# Mutations at the interface of an antibody Fv with Maribacter thioredoxin

Target, thioredoxin from Maribacter: MKKSFKKNIGSDIPSLVHFYANWCTPCKLMTPILEQIEEEMGESLNVVEIDVEAKKKLARRYKIKSLPTLLIFKNGEPLWRQSGMIQKDDIKKAIIEFT

Starting Fv, numbered sequentially along each chain: VH: QVQLQESGPGLVKPSETLSLTCTVSGGSISSSNDIWGWIRQPPGKGLEWIGSILVMAGTLYNPSLKSRVTISVDTSKNQFSLKMNSMTAADTAVYYCARLILVEPSPGSSKVTLAVEYWGQGTLVTVSS VL: QSALTQPPSVSGAPGQRVAISCTGSSANTGKLLNVHWYQQLPRTAPKLLIYGNSKRASGVPDRFSGSQSGTSASLVITGLQPEDEADYFCQSTDSDGVNLVFGTGTKVTVL

All structures and binding effects described here were predicted by computation rather than measured in the laboratory.

## CDR-H1, CDR-H2 and the surface around target M85

VH I35F improved predicted binding. The original isoleucine in CDR-H1 only grazed target T25 and L29, whereas phenylalanine packed against target L29 and M85. A backbone hydrogen bond also appeared between VL S95 and target Q36. The larger ring probably reached a hydrophobic patch that isoleucine had left poorly covered. This variant became the current lead.

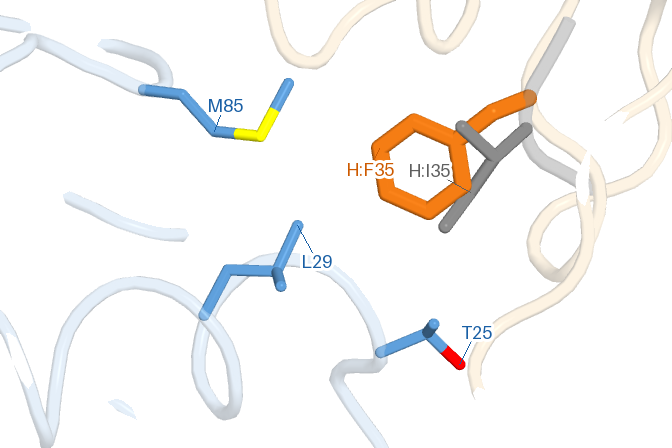
VH I35F with target T25, L29 and M85, showing the old side chain in gray, the new one in orange and target residues in blue. The close-ups each come from a single predicted structure, whose polar contacts are dashed; some don't hold up in repeat predictions, and the text doesn't count them.

VH G58W + VL N99S ranked far lower than the current lead. The CDR-H2 glycine had made slight contact with target M85, and the CDR-L3 asparagine had hydrogen-bonded to target Q87. The variant could not be placed reliably on the target, so its contacts were unknown. Tryptophan may have been too bulky for the site, although this pair alone could not separate the two mutations.

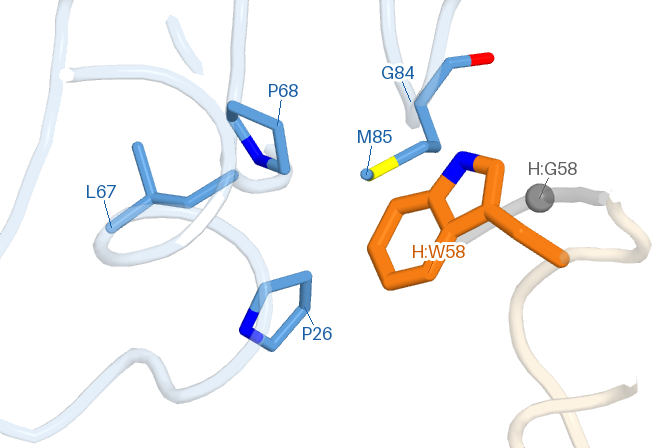
VH G58W with target P26, L67, P68, G84 and M85.

VH S32D + VH L60F gave a much poorer predicted binder. Aspartate in CDR-H1, like serine, merely brushed target T25 and P26. In CDR-H2, phenylalanine kept the leucine's packing against target M85 and Q87 and extended it to I86. However, VH F35 lost contact with target M85, and the hydrogen bond between VL S95 and target Q36 disappeared. The new ring may have gained its contact at the expense of more useful packing nearby.

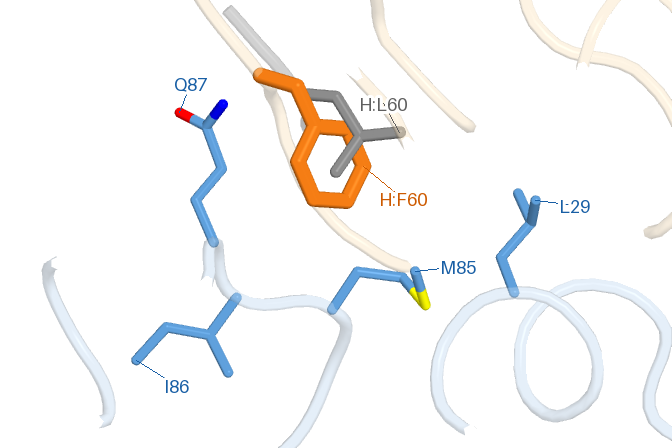
VH L60F with target L29, M85, I86 and Q87.

## Polar contacts of CDR-H3, CDR-L3 and CDR-H1

With VH S110G + VL N99S, predicted binding was essentially unchanged, and the current lead was retained. The glycine in CDR-H3 gave up a marginal contact with target E35. VL S99 only skimmed target Q87 where asparagine had formed a hydrogen bond, and VL D96 lost its packing and salt bridge with target K88. These polar contacts thus seemed dispensable, and the tolerance of VL N99S pointed to VH G58W as the likelier cause of the earlier drop.

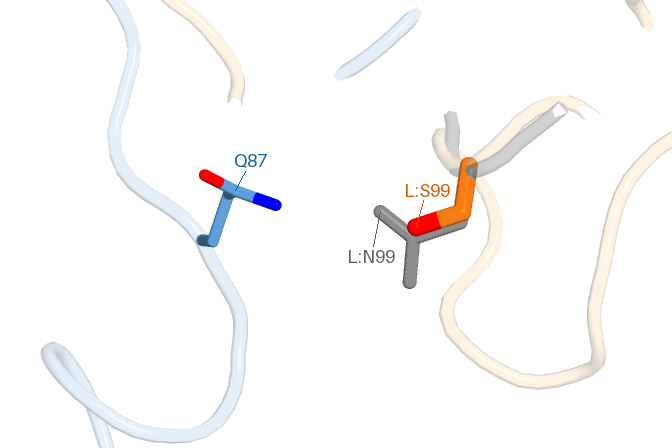
VL N99S with target Q87.

VH S110R + VH K111R was expected to enhance affinity. Where serine had scarcely reached target E35, VH R110 formed a salt bridge with it and lay against target T31. Neither lysine nor arginine at VH 111 held a steady target contact. The reach and positive charge of VH R110 offered the simplest explanation, though neither mutation was tested alone. Both were carried forward in the current lead.

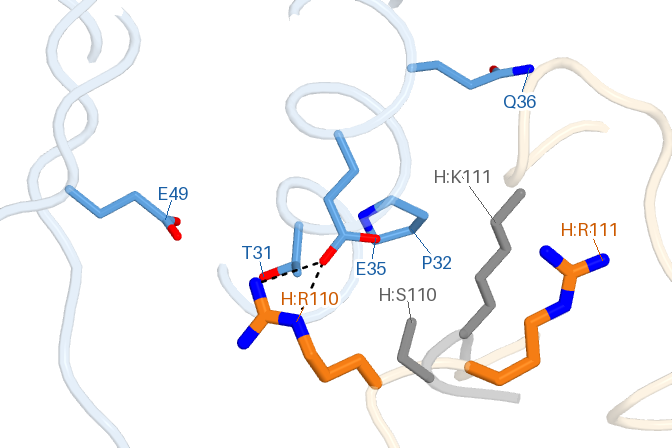
VH S110R + VH K111R with target T31, P32, E35, Q36 and E49.

VH N33D + VL S95L ranked about level with the current lead and was not adopted. Aspartate in CDR-H1 preserved the asparagine's hydrogen bond to target T25. In CDR-L3, the serine had only a glancing contact with target Q36 in this lead, and leucine did no more.

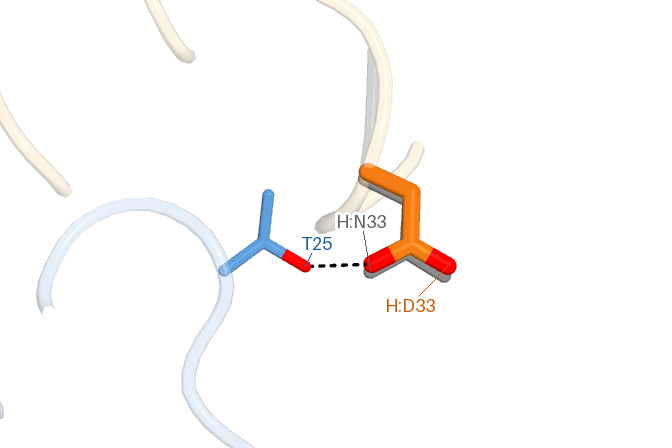
VH N33D with target T25.

## CDR-H2 and CDR-L3 beside target M85 to K88

VH L60T greatly reduced predicted binding. Leucine had packed against target M85 and Q87, but threonine retained only Q87, and VH F35 also lost target M85. VL D96 exchanged its salt bridge with target K88 for a hydrogen bond to that residue's backbone. This single mutation isolated the importance of VH L60, and suggested that a shorter, more polar side chain could not sustain the hydrophobic cluster around the methionine.

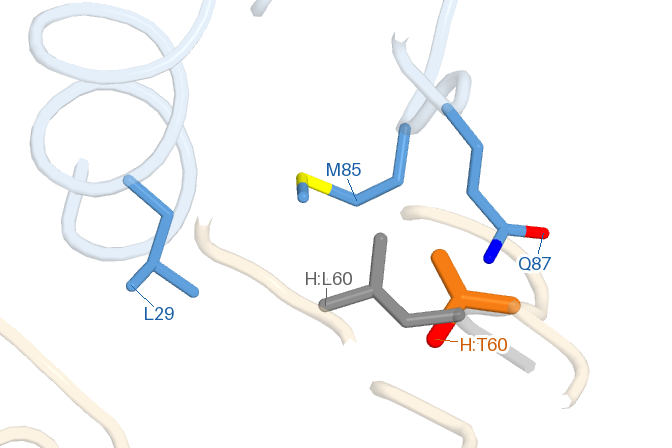
VH L60T with target L29, M85 and Q87.

VH G58N + VL V98R was a far poorer predicted binder. In the current lead, VH G58 lay at the edge of target M85, while VL V98 rested against target L29 and I33. No dependable model of the new complex emerged. A long, charged arginine would plausibly suit that nonpolar patch badly, and CDR-H2 may have needed the small size or backbone freedom of glycine. Either mutation could have been responsible.

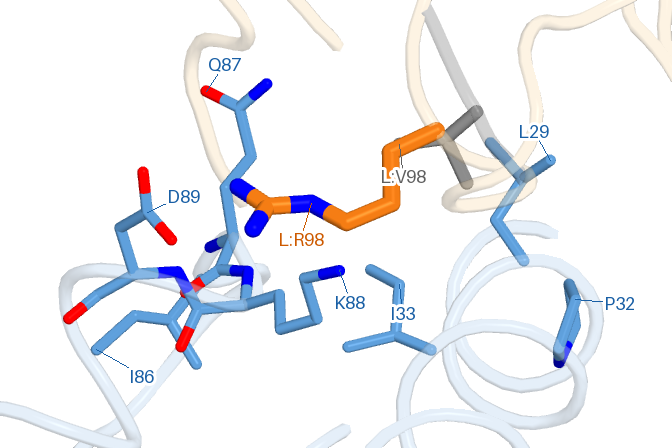
VL V98R, with the variant superimposed on the earlier design's pose, near target L29, P32, I33 and I86 to D89.

For VH L60V + VL D96Y, the expected loss of affinity was large. Valine still contacted target M85 and Q87, and tyrosine kept the packing against target K88 but could not form the salt bridge. VH F35 shifted from target M85 to P26. Because loss of the salt bridge had been tolerated before, the valine was the stronger suspect: every replacement of VH L60 had coincided with VH F35 losing the methionine.

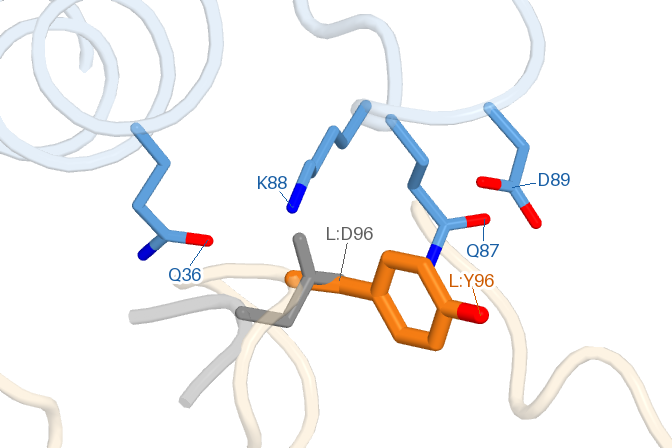
VL D96Y with target Q36, Q87, K88 and D89.

## Around target T25 and Q36, and the outlying loops

VH N33D alone left predicted binding about the same and was not kept. Both asparagine and aspartate hydrogen-bonded to target T25. Their side chains are similar in size and can each accept a bond from a threonine hydroxyl, which may explain why the added charge mattered little.

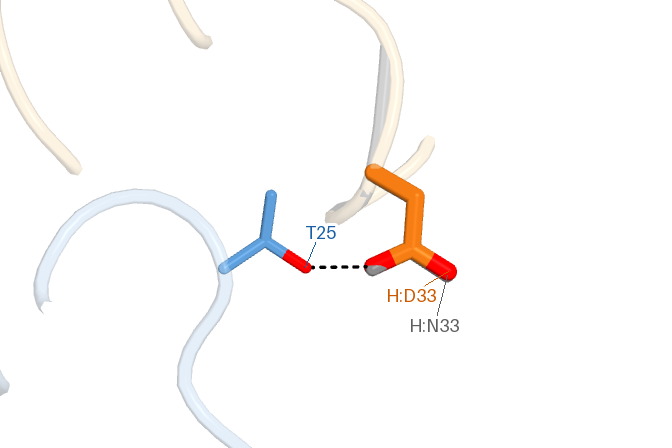
VH N33D beside target T25.

VL S95L alone ranked alongside the current lead, which stayed in place. Serine and leucine each made only marginal contact with target Q36, so the extra hydrophobic bulk apparently found nothing to cover.

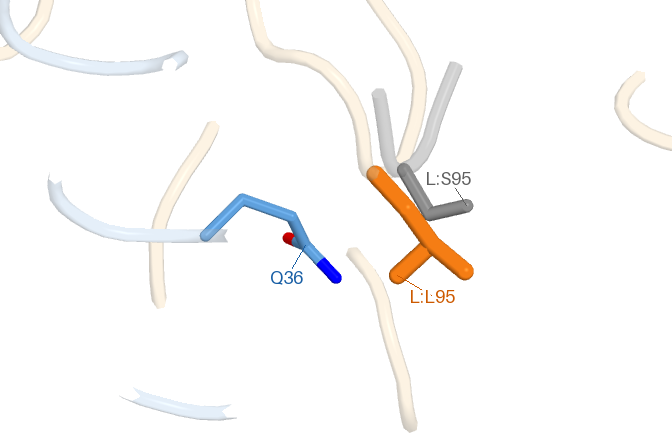
VL S95L with target Q36.

VH L102F + VL S95T ranked lower. The CDR-H3 leucine had fitted against target T25, K28 and L29, and phenylalanine lost K28. VL T95 made a backbone hydrogen bond to target Q36. Further backbone hydrogen bonds linked VH S109 to target K28 and VH R110 to target T31, and VH A57 gained packing against target M85. These additions did not translate into better predicted binding. Since VL 95 had tolerated leucine, a poorer fit of the ring at VH 102 was the likelier, though unproven, cause.

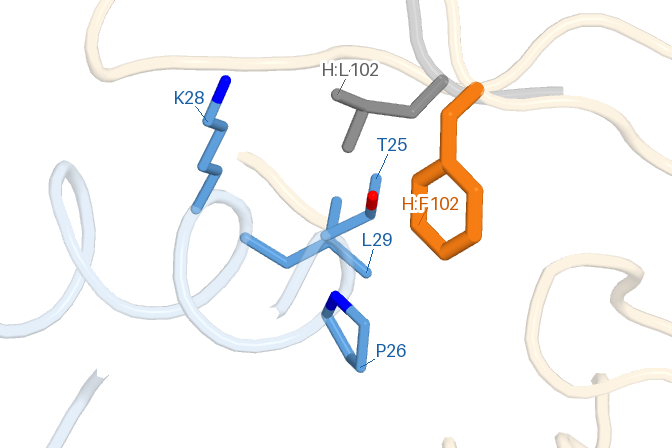
VH L102F with target T25, P26, K28 and L29.

VL L33N had no appreciable effect on predicted affinity and was not carried forward. This CDR-L1 position made no persistent target contact as either leucine or asparagine, consistent with its indifference to polarity.

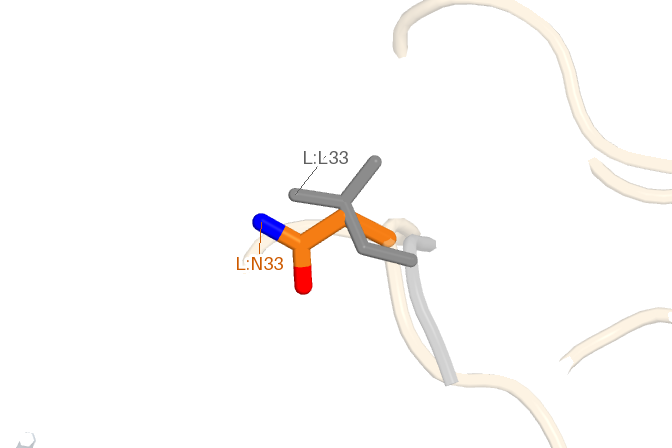
VL L33N, with no target residue close enough to be drawn.

VH G108S was expected to reduce affinity. Neither glycine nor serine at this CDR-H3 position steadily engaged the target, so the contacts did not explain the result. Glycine may have permitted a loop conformation less accessible to serine.

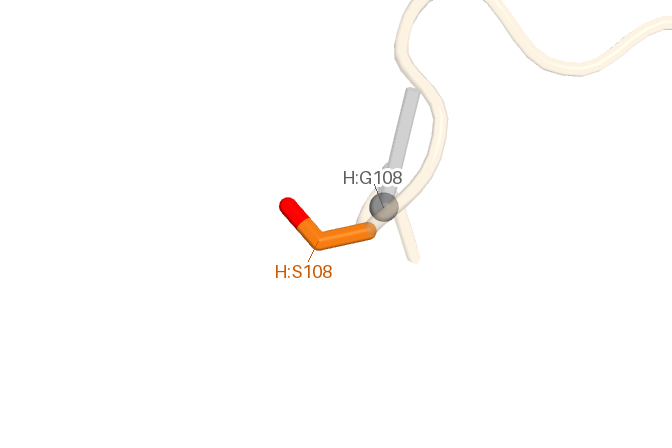
VH G108S, with no target residue near enough to appear.

## The helical surface from target T25 to Q36

With VH A57G + VH R110G, predicted binding was sharply reduced. VH G57 in CDR-H2 kept the main-chain hydrogen bond to target M85 but, lacking the alanine methyl group, no longer packed against target P26. Removing the arginine eliminated its contact with target T31 and its salt bridge with E35, and VH L114 also lost target L29. The drop could not be apportioned between the mutations.

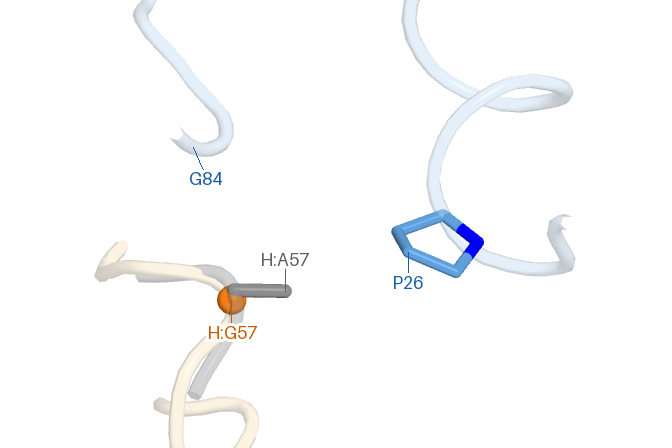
VH A57G with target P26 and G84.

VH R110Y + VL D96Y produced a poorer predicted binder. VH Y110 made no steady contact in place of the arginine's interactions with target T31 and E35. VL Y96 gave up the packing and salt bridge with target K88 for packing and a backbone hydrogen bond with target Q36. Elsewhere, VH E104 lost its salt bridge to target K28, and VH V112 and L114 came away from target L29. The pair appeared to loosen much of CDR-H3.

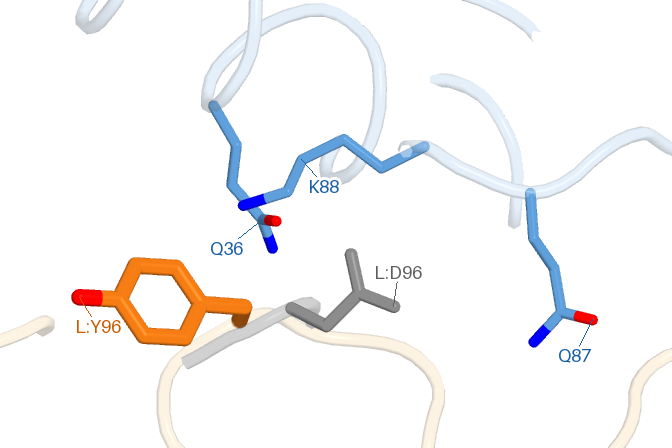
VL D96Y with target Q36, Q87 and K88.

VH N33D + VH L54Y ranked higher and became the current lead. In CDR-H2, leucine had contacted only target P26, whereas tyrosine covered both T25 and P26. VH D33 kept its hydrogen bond to target T25 and now also packed against it, while VH F35 gained target P26. Because VH N33D alone had been neutral in the same background, the gain probably came from the tyrosine, possibly helped by the aspartate. Flat aromatic rings often pack well against proline.

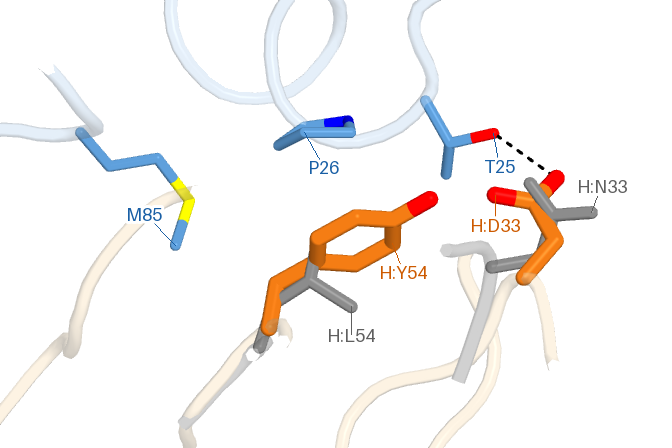
VH N33D + VH L54Y with target T25, P26 and M85.

VH L114G + VL D96P was expected to reduce affinity greatly. Glycine removed the CDR-H3 leucine's packing against target L29, and proline replaced the salt bridge to target K88 with a contact at Q36. VH D33 and Y54 lost their packing against target T25, and VH L102 lost target K28. New backbone hydrogen bonds (VH S109 to target K28, VH R110 to target T31) and packing of VH V112 against target K28 did not compensate. Lost hydrophobic cover, a proline-constrained CDR-L3, or both may have shifted the interface.

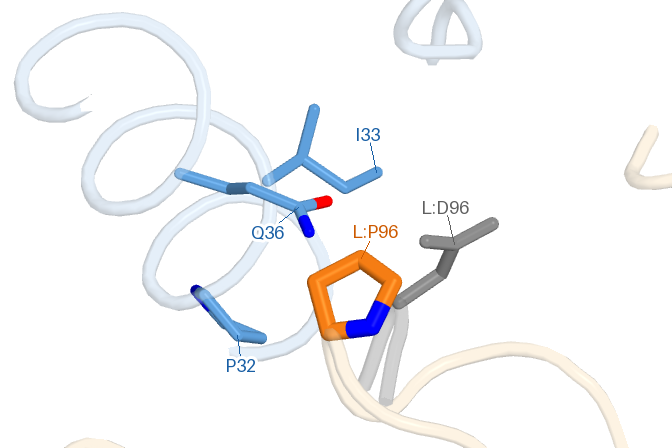
VL D96P, with the old binder superimposed on the new pose, near target P32, I33 and Q36.

## The interface as a whole

The best design carried VH N33D + I35F + L54Y + S110R + K111R, with VL unchanged. It ranked far higher than the starting Fv, and its interface was predicted with confidence.

Final Fv: VH: QVQLQESGPGLVKPSETLSLTCTVSGGSISSSDDFWGWIRQPPGKGLEWIGSIYVMAGTLYNPSLKSRVTISVDTSKNQFSLKMNSMTAADTAVYYCARLILVEPSPGSRRVTLAVEYWGQGTLVTVSS VL: QSALTQPPSVSGAPGQRVAISCTGSSANTGKLLNVHWYQQLPRTAPKLLIYGNSKRASGVPDRFSGSQSGTSASLVITGLQPEDEADYFCQSTDSDGVNLVFGTGTKVTVL

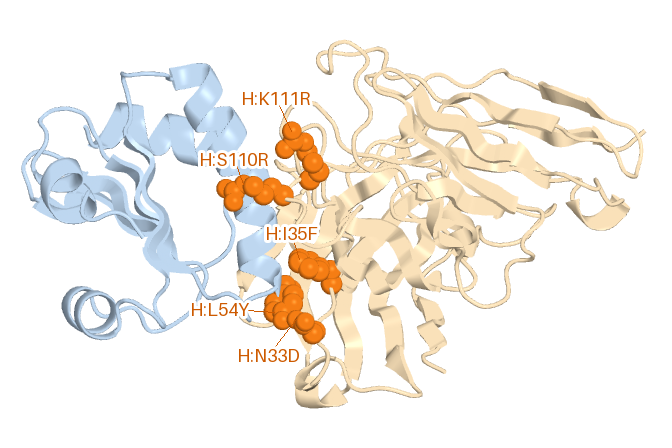
The final complex, with the target in pale blue, the binder in pale orange and side chains that differ from the start as orange spheres.

The predictions favored close hydrophobic cover of target P26, L29 and M85. Aromatic rings suited VH 35 and 54, and leucine suited VH 60, where it appeared to support the contact between VH F35 and target M85. Aliphatic side chains at VH A57, L102, V112 and L114 and at VL V98 completed the packing. Backbone hydrogen bonds joined VH A57 to target M85 and VH Y61 to target Q87.

Around this core, the predictions favored a long, positive side chain at VH 110, where arginine paired with target E35 and E49 in the final model. Salt bridges from VH E104 to target K28 and from VH K66 to target D90 were present but never tested by mutating those positions. VH 33 accepted asparagine or aspartate, VL 33 and 95 tolerated change, and the polar contacts of VL D96 and N99 seemed less important than the core.

The clearest changes to avoid were replacing VH L60 and putting serine in place of VH G108. On the less direct evidence of paired mutations, the predictions also disfavored larger residues at VH G58, phenylalanine at VH 102, tyrosine at VH 110, arginine at VL 98, tyrosine or proline at VL 96, and trimming VH A57, R110 or L114 to glycine.